A tryptophan on one of the strands of Imm1, an immunity protein from Pseudonocardiaceae, is the landmark of this binding site. Its large, flat ring shares the surface with two phenylalanines, several acidic side chains and a fringe of loops. Facing it is a 90-residue minibinder. Every structure and every effect on binding described here comes from computer prediction, not from a laboratory test.

The target: MTSTLARHESYDIAAMTDADALIAMMTTVNGERRTPEAGVLWWLFNSADPTHELIVGVRGDRGCLLWGTAEASFRPADGLNTDHVPYFTWQGHDFEQDPGVETPVERVYQAVREYVTTGQRPTCVQWVPAPL

The starting binder: GVEYIPKFQDRLFMKDDDGEWVAADFDNGEYSVEVDDDNIIEIFDKDGNLLAKAKPSKVSKKGNFVPEIKVDDITFAVTKFKAGSEKVPV

The binder initially leans on its first and seventh strands. From the first, Gln9 meets the target's Trp43 and Arg11 forms a salt bridge with its Glu53. From the seventh, Phe81 lies against the target's 51–53 and 68–69 stretches. Each mutant is made from, and compared with, the template: the leading design at that moment.

The verdict on K82L is improved predicted binding. The binder's Lys82 makes a salt bridge with the target's Asp98, hydrogen-bonds to the backbone of Pro131 and touches Leu132. Leucine gives all that up and settles against the target's Ser73. One plausible reading is that exposed polar contacts, which compete with water, are worth less here than a compact nonpolar side chain. This mutant becomes the template.

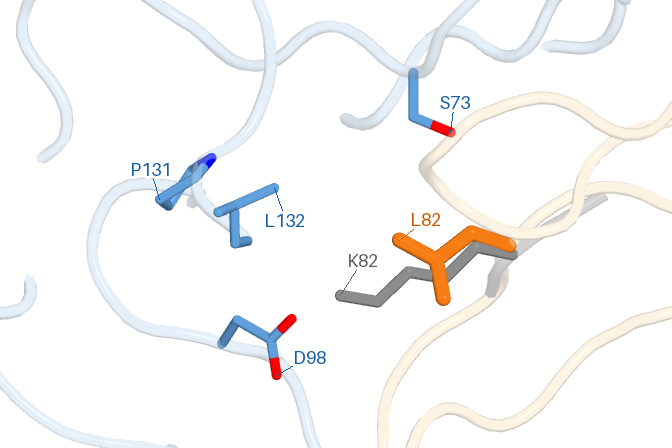
K82L near the target's Ser73, Asp98, Pro131 and Leu132, with the old side chain gray, the new one orange and target residues blue. Throughout, dashed lines are the polar contacts of just the one model drawn; the text goes by what most predictions agree on, which may be fewer bonds.

Modeling suggests that with R11L+F13N the binder loses much of its affinity. In the template, Arg11 bonds to the target's Ser10 and Glu53 and lies along Trp43 and Phe45, while Phe13 covers the target's Phe45, Ser47 and Pro50. The mutant cannot be placed reliably, so its contacts are unknown. Losing a charge pair and an aromatic ring together could be the cause.

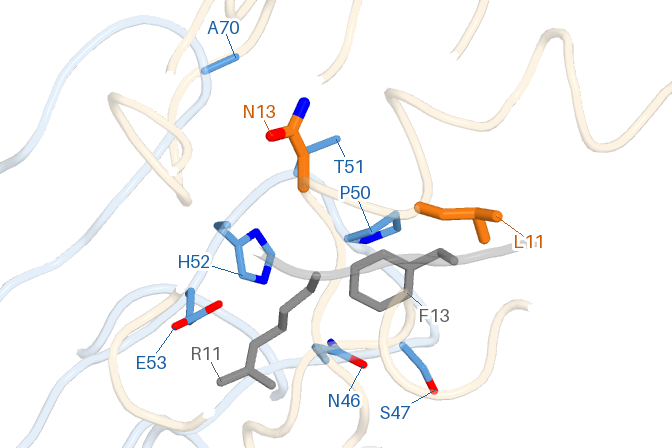
R11L+F13N overlaid on the template's pose, near the target's Ser47, Pro50 and Glu53.

Bottom line on K7L+Q9E+W21Y+V22Y: far poorer predicted binding, again without a dependable structure. The binder's Lys7 normally hydrogen-bonds to the backbone of the target's Asp94 and rests against Phe95. Binder residues Gln9 and Trp21 meet Trp43 and Pro50 respectively, and Val22 grazes Ser47. Leucine cannot make a side-chain hydrogen bond, and glutamate brings negative charge to an acidic site, but the edits cannot be judged separately.

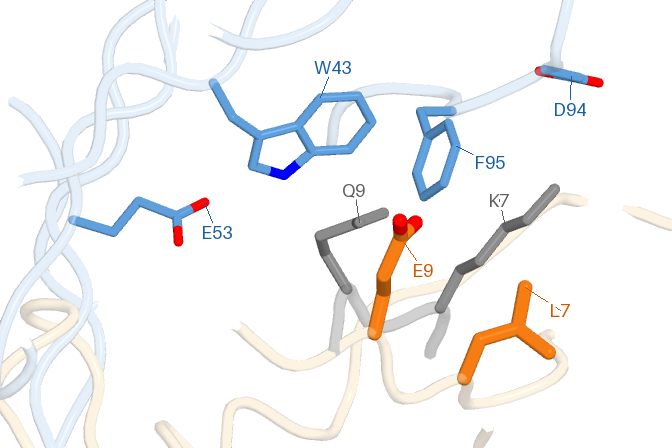
Q9E and K7L overlaid on the template's pose, near the target's Trp43, Glu53, Asp94 and Phe95.

For S60I, the computed verdict is reduced binding. Serine and isoleucine in this binder loop both touch the target's Glu71, and the binder's Leu82 even gains a contact with Leu132. The contacts do not explain the loss, though a branched, greasy side chain may be an awkward neighbor for a carboxylate.

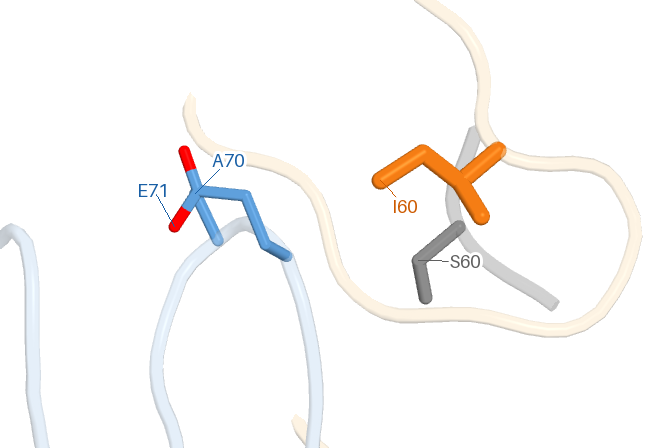
S60I beside the target's Ala70 and Glu71.

With K7R+F8L+A23L+A83F, the modeled affinity falls sharply. Binder Arg7 keeps lysine's contacts, Leu8 loses a faint touch on the target's Phe95, and Leu23 still meets Phe45. Binder Phe83 retains alanine's contacts with Trp43, Phe95 and the Gln97 backbone bond, and adds Ile55. Elsewhere, binder Pro6 and Leu82 reach Leu132, but Arg11 loses the target's Ser10 and Phe45, and Phe13 loses Ser47. Extra bulk where alanines once sat may be levering the first strand away.

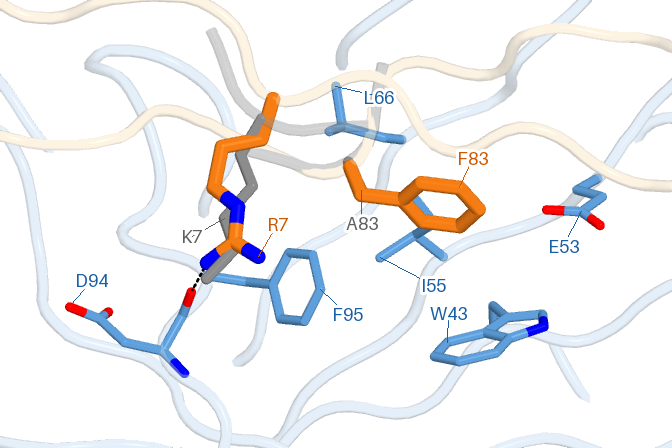
A83F and K7R among the target's Trp43, Ile55, Asp94 and Phe95.

The bottom line on K62R+A77L is better predicted binding. The binder's Lys62 hydrogen-bonds to the backbone of the target's Ala130 and Pro131, whereas arginine simply lies against Pro131 and Leu132. Binder Ala77 has no lasting contact, but leucine reaches the target's Pro50. Covering a proline ring with a nonpolar side chain is an attractive explanation, although neither edit is tested alone. Both enter the template.

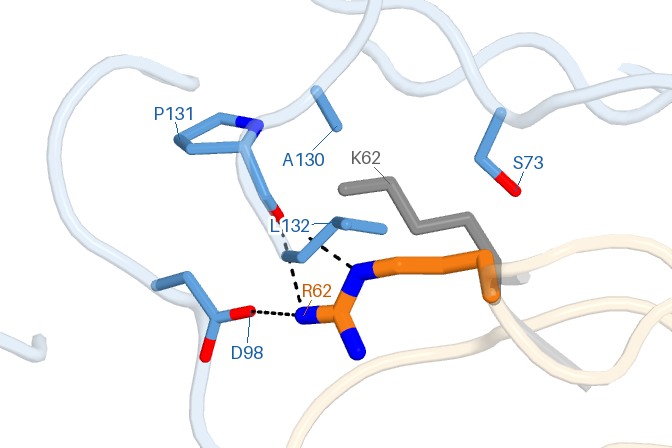
K62R with the target's Ser73, Asp98, Ala130, Pro131 and Leu132.

The verdict on Y4F+L77F+A83D+S85D is greatly reduced predicted binding, with no trustworthy placement. In the template, Tyr4 lies against the target's His84 and Glu96, Leu77 against Pro50, and Ala83 against Trp43 and Phe95. Binder Ser85 pairs backbones with Glu96 and hydrogen-bonds to Asp98. The aspartates are the natural suspects: one would put a charge against aromatic rings, the other beside two acids.

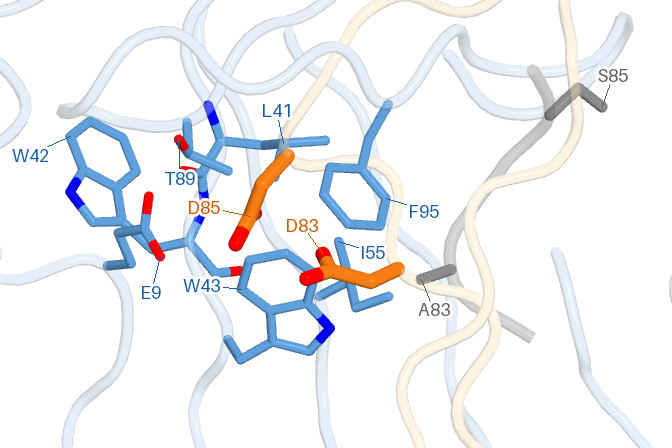
A83D and S85D overlaid on the template's pose, with the target's Trp43, Ile55 and Phe95.

Modeling suggests that K7E+L77I costs the binder much of its affinity and leaves its position uncertain. Glutamate cannot donate the hydrogen bond that binder Lys7 gives to the target's Asp94 backbone, and may be repelled by the nearby acids. Isoleucine looks the milder change, although its earlier branching could alter how binder position 77 meets the target's Pro50.

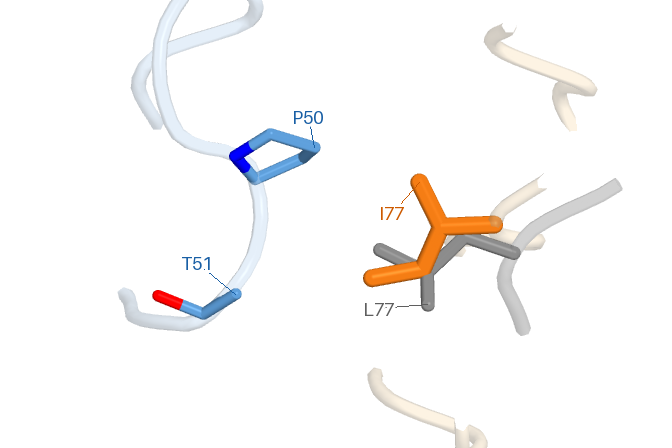
L77I next to the target's Pro50 and Thr51.

Bottom line on F13Y+R62K+A83W+S85N: much poorer computed binding, with no reliable structure to inspect. These edits disturb the binder's Phe13 over the target's Phe45 and Pro50, its Arg62 by Pro131 and Leu132, and its Ala83 and Ser85 along the Phe95–Asp98 stretch. Tryptophan may simply be too large for alanine's place against the target's Trp43, though any of the edits could contribute.

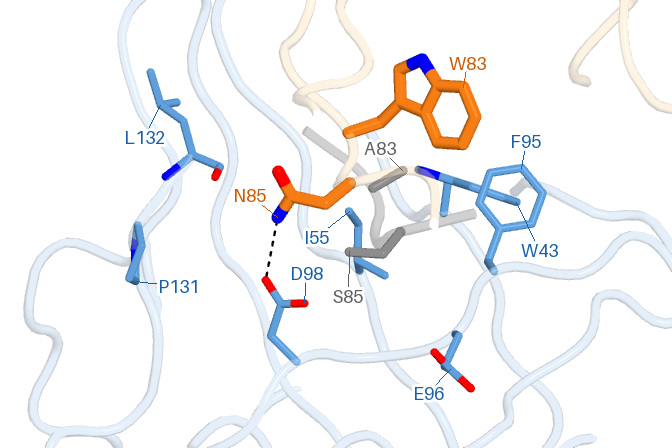
A83W and S85N near the target's Trp43, Phe95, Glu96 and Asp98.

The predicted verdict on D10S+F26Y+I40V+R62N is improved binding. Binder positions 10 and 40 make no sustained target contact before or after, though D10S removes a negative charge. Binder Tyr26 keeps phenylalanine's contacts with the target's Ser10 and Phe45 and adds a hydrogen bond to that serine's backbone. Binder Asn62 leaves Pro131 and Leu132 to hydrogen-bond with Ser73, while Asn64 loses its touch on Ala70. The new bonds may help, but the credit belongs to the set, which is carried into the template.

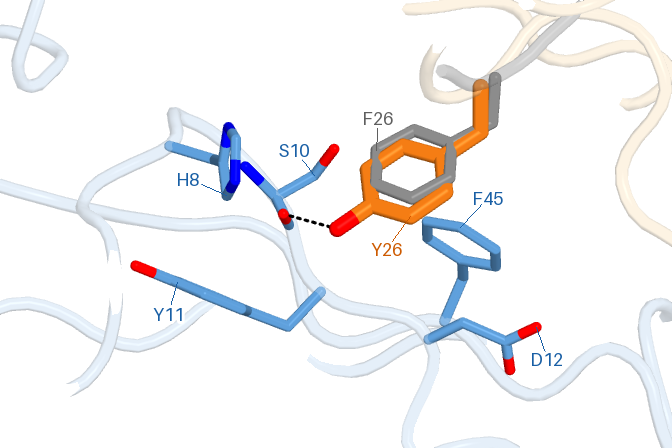
F26Y beside the target's His8, Ser10, Tyr11, Asp12 and Phe45.

With Y26R, modeling suggests the binder retains its affinity. Tyrosine's hydrogen bond and its contacts with the target's Ser10 and Phe45 disappear, and arginine finds no regular partner. This binder loop position appears to contribute little. The template keeps tyrosine.

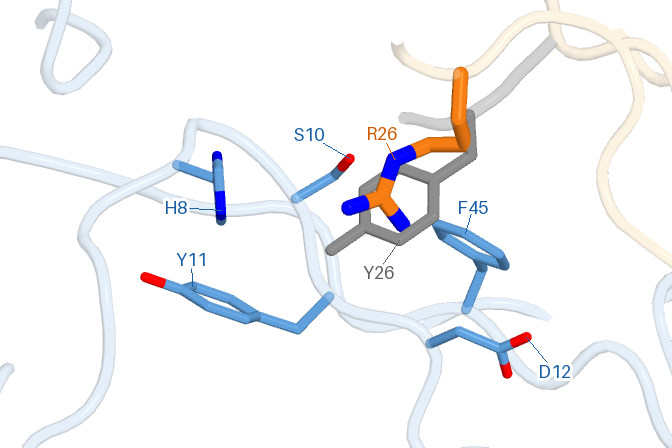
Y26R with the target's His8, Ser10, Tyr11, Asp12 and Phe45.

Bottom line on Y26F: predicted binding essentially unaffected. The restored phenylalanine lacks the hydroxyl for bonding to the target's Ser10, and this time its ring holds no stable contact either. The reversal suggests that the earlier gain rests on D10S, I40V, R62N or some combination of them.

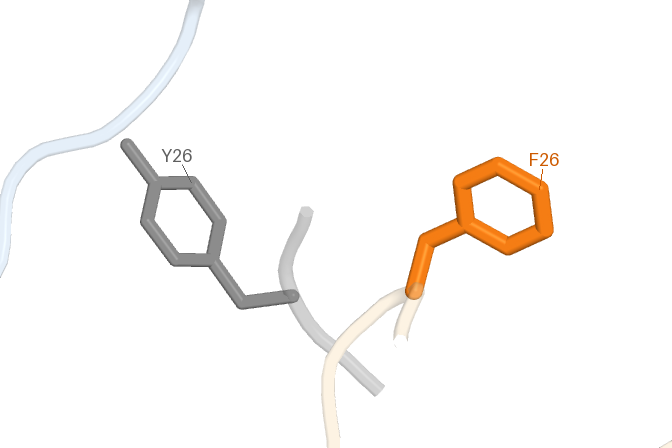
Y26F with the old binder overlaid on the new pose, and no target residue close enough to draw.

The verdict on R11Q+F13T+V66A+L77M is reduced binding in the model. Binder Gln11 only skims the target's Ser10, Trp43, Phe45 and Glu53, without arginine's hydrogen bond or salt bridge. Thr13 keeps only Pro50 of phenylalanine's partners, and Ala66 gives up valine's contact with Thr51 and just brushes Ala70. Binder Tyr26 also leaves the target's Ser10. There are gains, as binder Met77 adds Thr51 to Pro50 and Asn64 and Phe81 reach Ala70, but they seem not to offset the shrunken side chains.

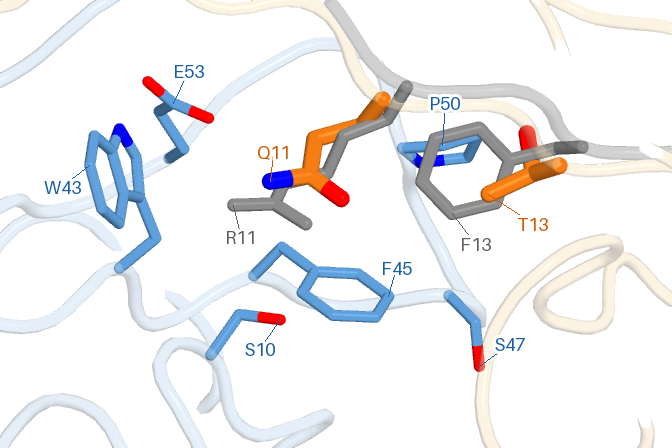
R11Q and F13T facing the target's Ser10, Trp43, Phe45, Ser47, Pro50 and Glu53.

Modeling suggests that R11K+K61R leaves affinity about where it is. Binder Lys11 still hydrogen-bonds to the target's Ser10 and lies along Trp43 and Phe45, but the Glu53 salt bridge is gone. Either residue at binder position 61 touches Leu132. Unless the edits offset each other, the salt bridge is dispensable when a long, positive side chain remains. The template stays as it is.

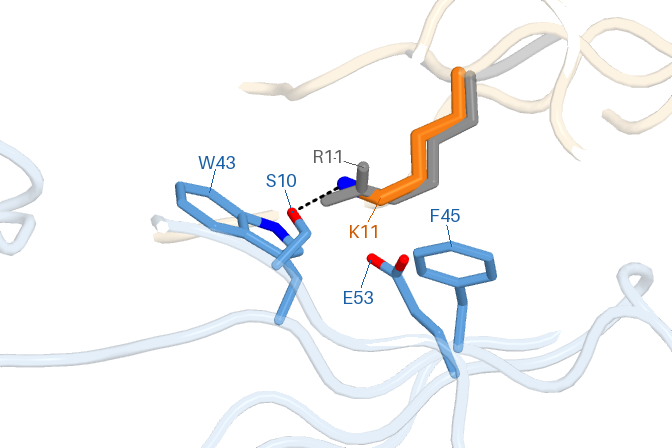
R11K with the target's Ser10, Trp43, Phe45 and Glu53.

The bottom line on Y4W is no real change in predicted binding. Like tyrosine, the binder's tryptophan rests against the target's His84 and Glu96, and it adds a hydrogen bond to His84. Either ring seems to serve, and the extra bond does not earn the edit a place in the template.

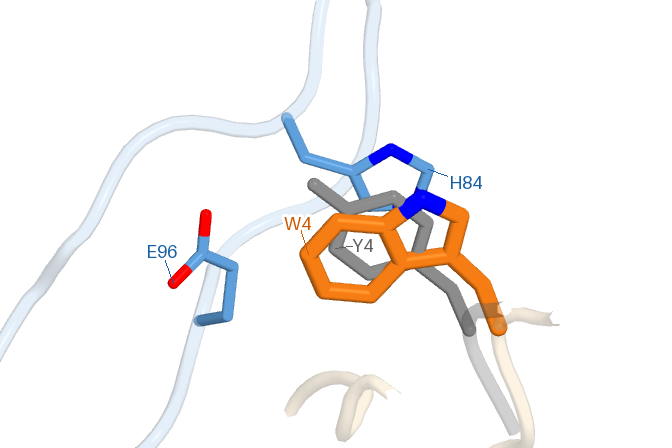
Y4W against the target's His84 and Glu96.

For K7H, the computed verdict is unchanged binding, so lysine stays. Histidine reproduces both the hydrogen bond to the target's Asp94 backbone and the contact with Phe95. Since histidine is mostly neutral, binder position 7 probably has more use for a hydrogen-bond donor than for a full positive charge.

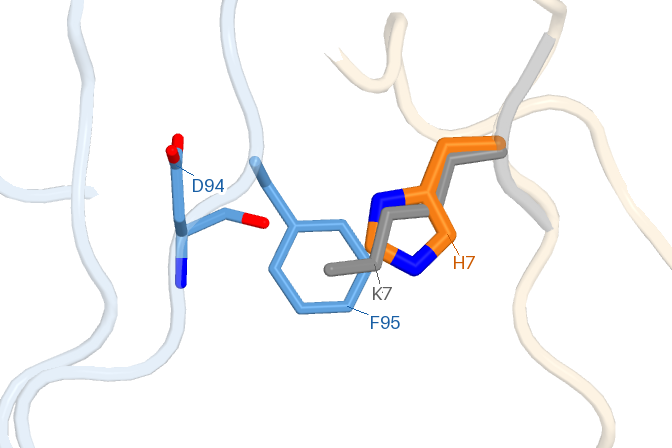
K7H beside the target's Asp94 and Phe95.

With F13N+G84M, the binder is predicted to lose a great deal of affinity. Its Asn13 keeps the target's Pro50 but loses Phe45 and Ser47. Binder Gly84 sits lightly by the target's Leu66 and Glu96–Asp98, whereas methionine reaches Asp94 and Phe95. Binder Lys7 loses those same partners, and Ala23 comes off Phe45. Methionine may be displacing the lysine while the missing ring loosens the other end of the strand.

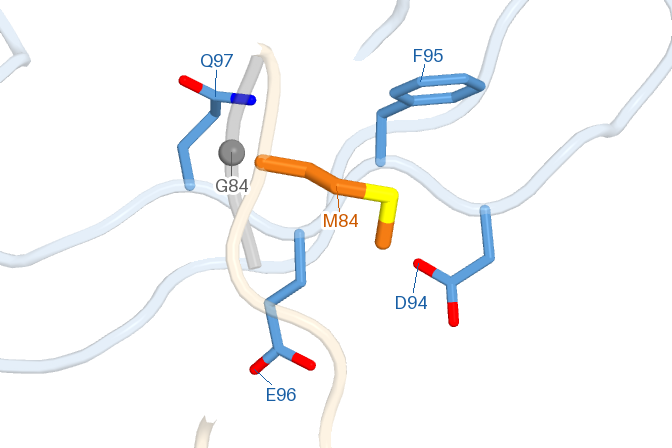
G84M along the target's Asp94, Phe95, Glu96 and Gln97.

Bottom line on L82M: modeled binding unaffected, and the edit is not adopted. The binder's leucine sits against the target's Ser73, while methionine makes only glancing contact with Ile55, Leu66, Ser73 and Ala130. This fits a preference for an uncharged, nonpolar side chain over the original lysine, with some freedom in shape.

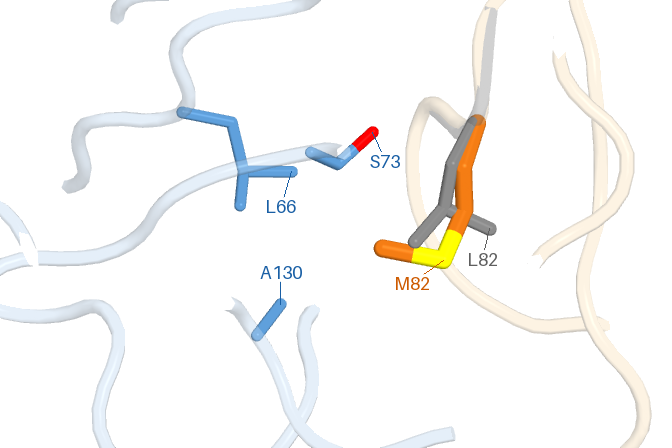
L82M near the target's Leu66, Ser73 and Ala130.

The verdict on K61Q is unchanged predicted binding, and the template keeps lysine. Both side chains touch the target's Leu132, as arginine does at this binder position. The contact probably uses the carbon stem that all of them share, making charge unimportant.

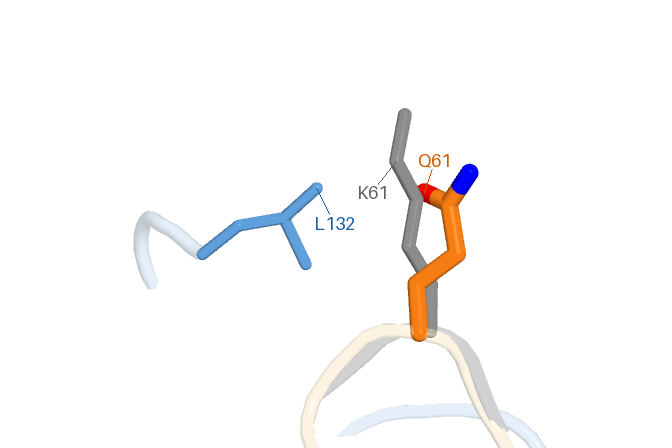
K61Q next to the target's Leu132.

The best design overall is therefore the template, which differs from the start by D10S+F26Y+I40V+K62N+A77L+K82L. It is predicted to bind far better than the starting binder, and its interface is modeled with confidence.

The final binder: GVEYIPKFQSRLFMKDDDGEWVAADYDNGEYSVEVDDDNVIEIFDKDGNLLAKAKPSKVSKNGNFVPEIKVDDITFLVTKFLAGSEKVPV

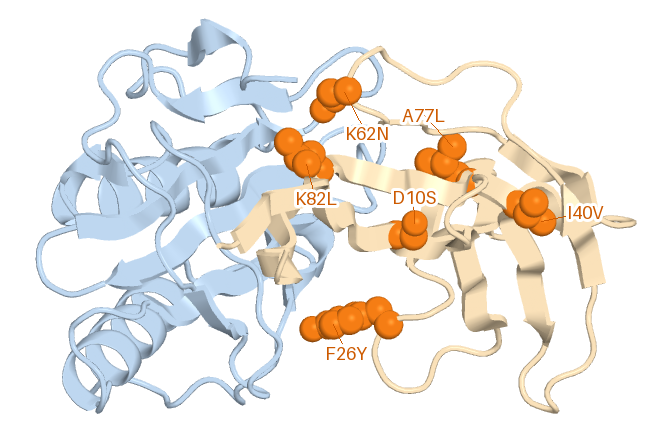
The final complex, with the target pale blue, the binder pale orange and the side chains that differ from the start as orange spheres.

The predictions favor a binder whose first and seventh strands lie close against the target's Trp43, Phe45 and Phe95. On the first strand, that means a hydrogen-bond donor such as lysine or histidine at position 7, a long positive side chain at 11 and phenylalanine at 13, with tyrosine or tryptophan at 4. On the seventh, they favor leucine at 77 over the target's Pro50, leucine or methionine at 82, and small residues at 83 to 85, where the binder's backbone bonds to the target's Glu96 and Gln97. Binder Phe81 is a broad contact throughout, though never varied. In the binder's loops, the favored design has serine at 60 and asparagines at 62 and 64 bonding to the target's Ser73, while positions 26 and 61 are forgiving.

The predictions disfavor isoleucine at binder position 60. They also disfavor mutants that add bulk at 83 or 84, put acids at 7, 9, 83 or 85, or strip the ring from 13, although those lessons come from combined edits. An extra hydrogen bond or salt bridge is no guarantee of a predicted gain; a close fit along the two strands appears to matter more.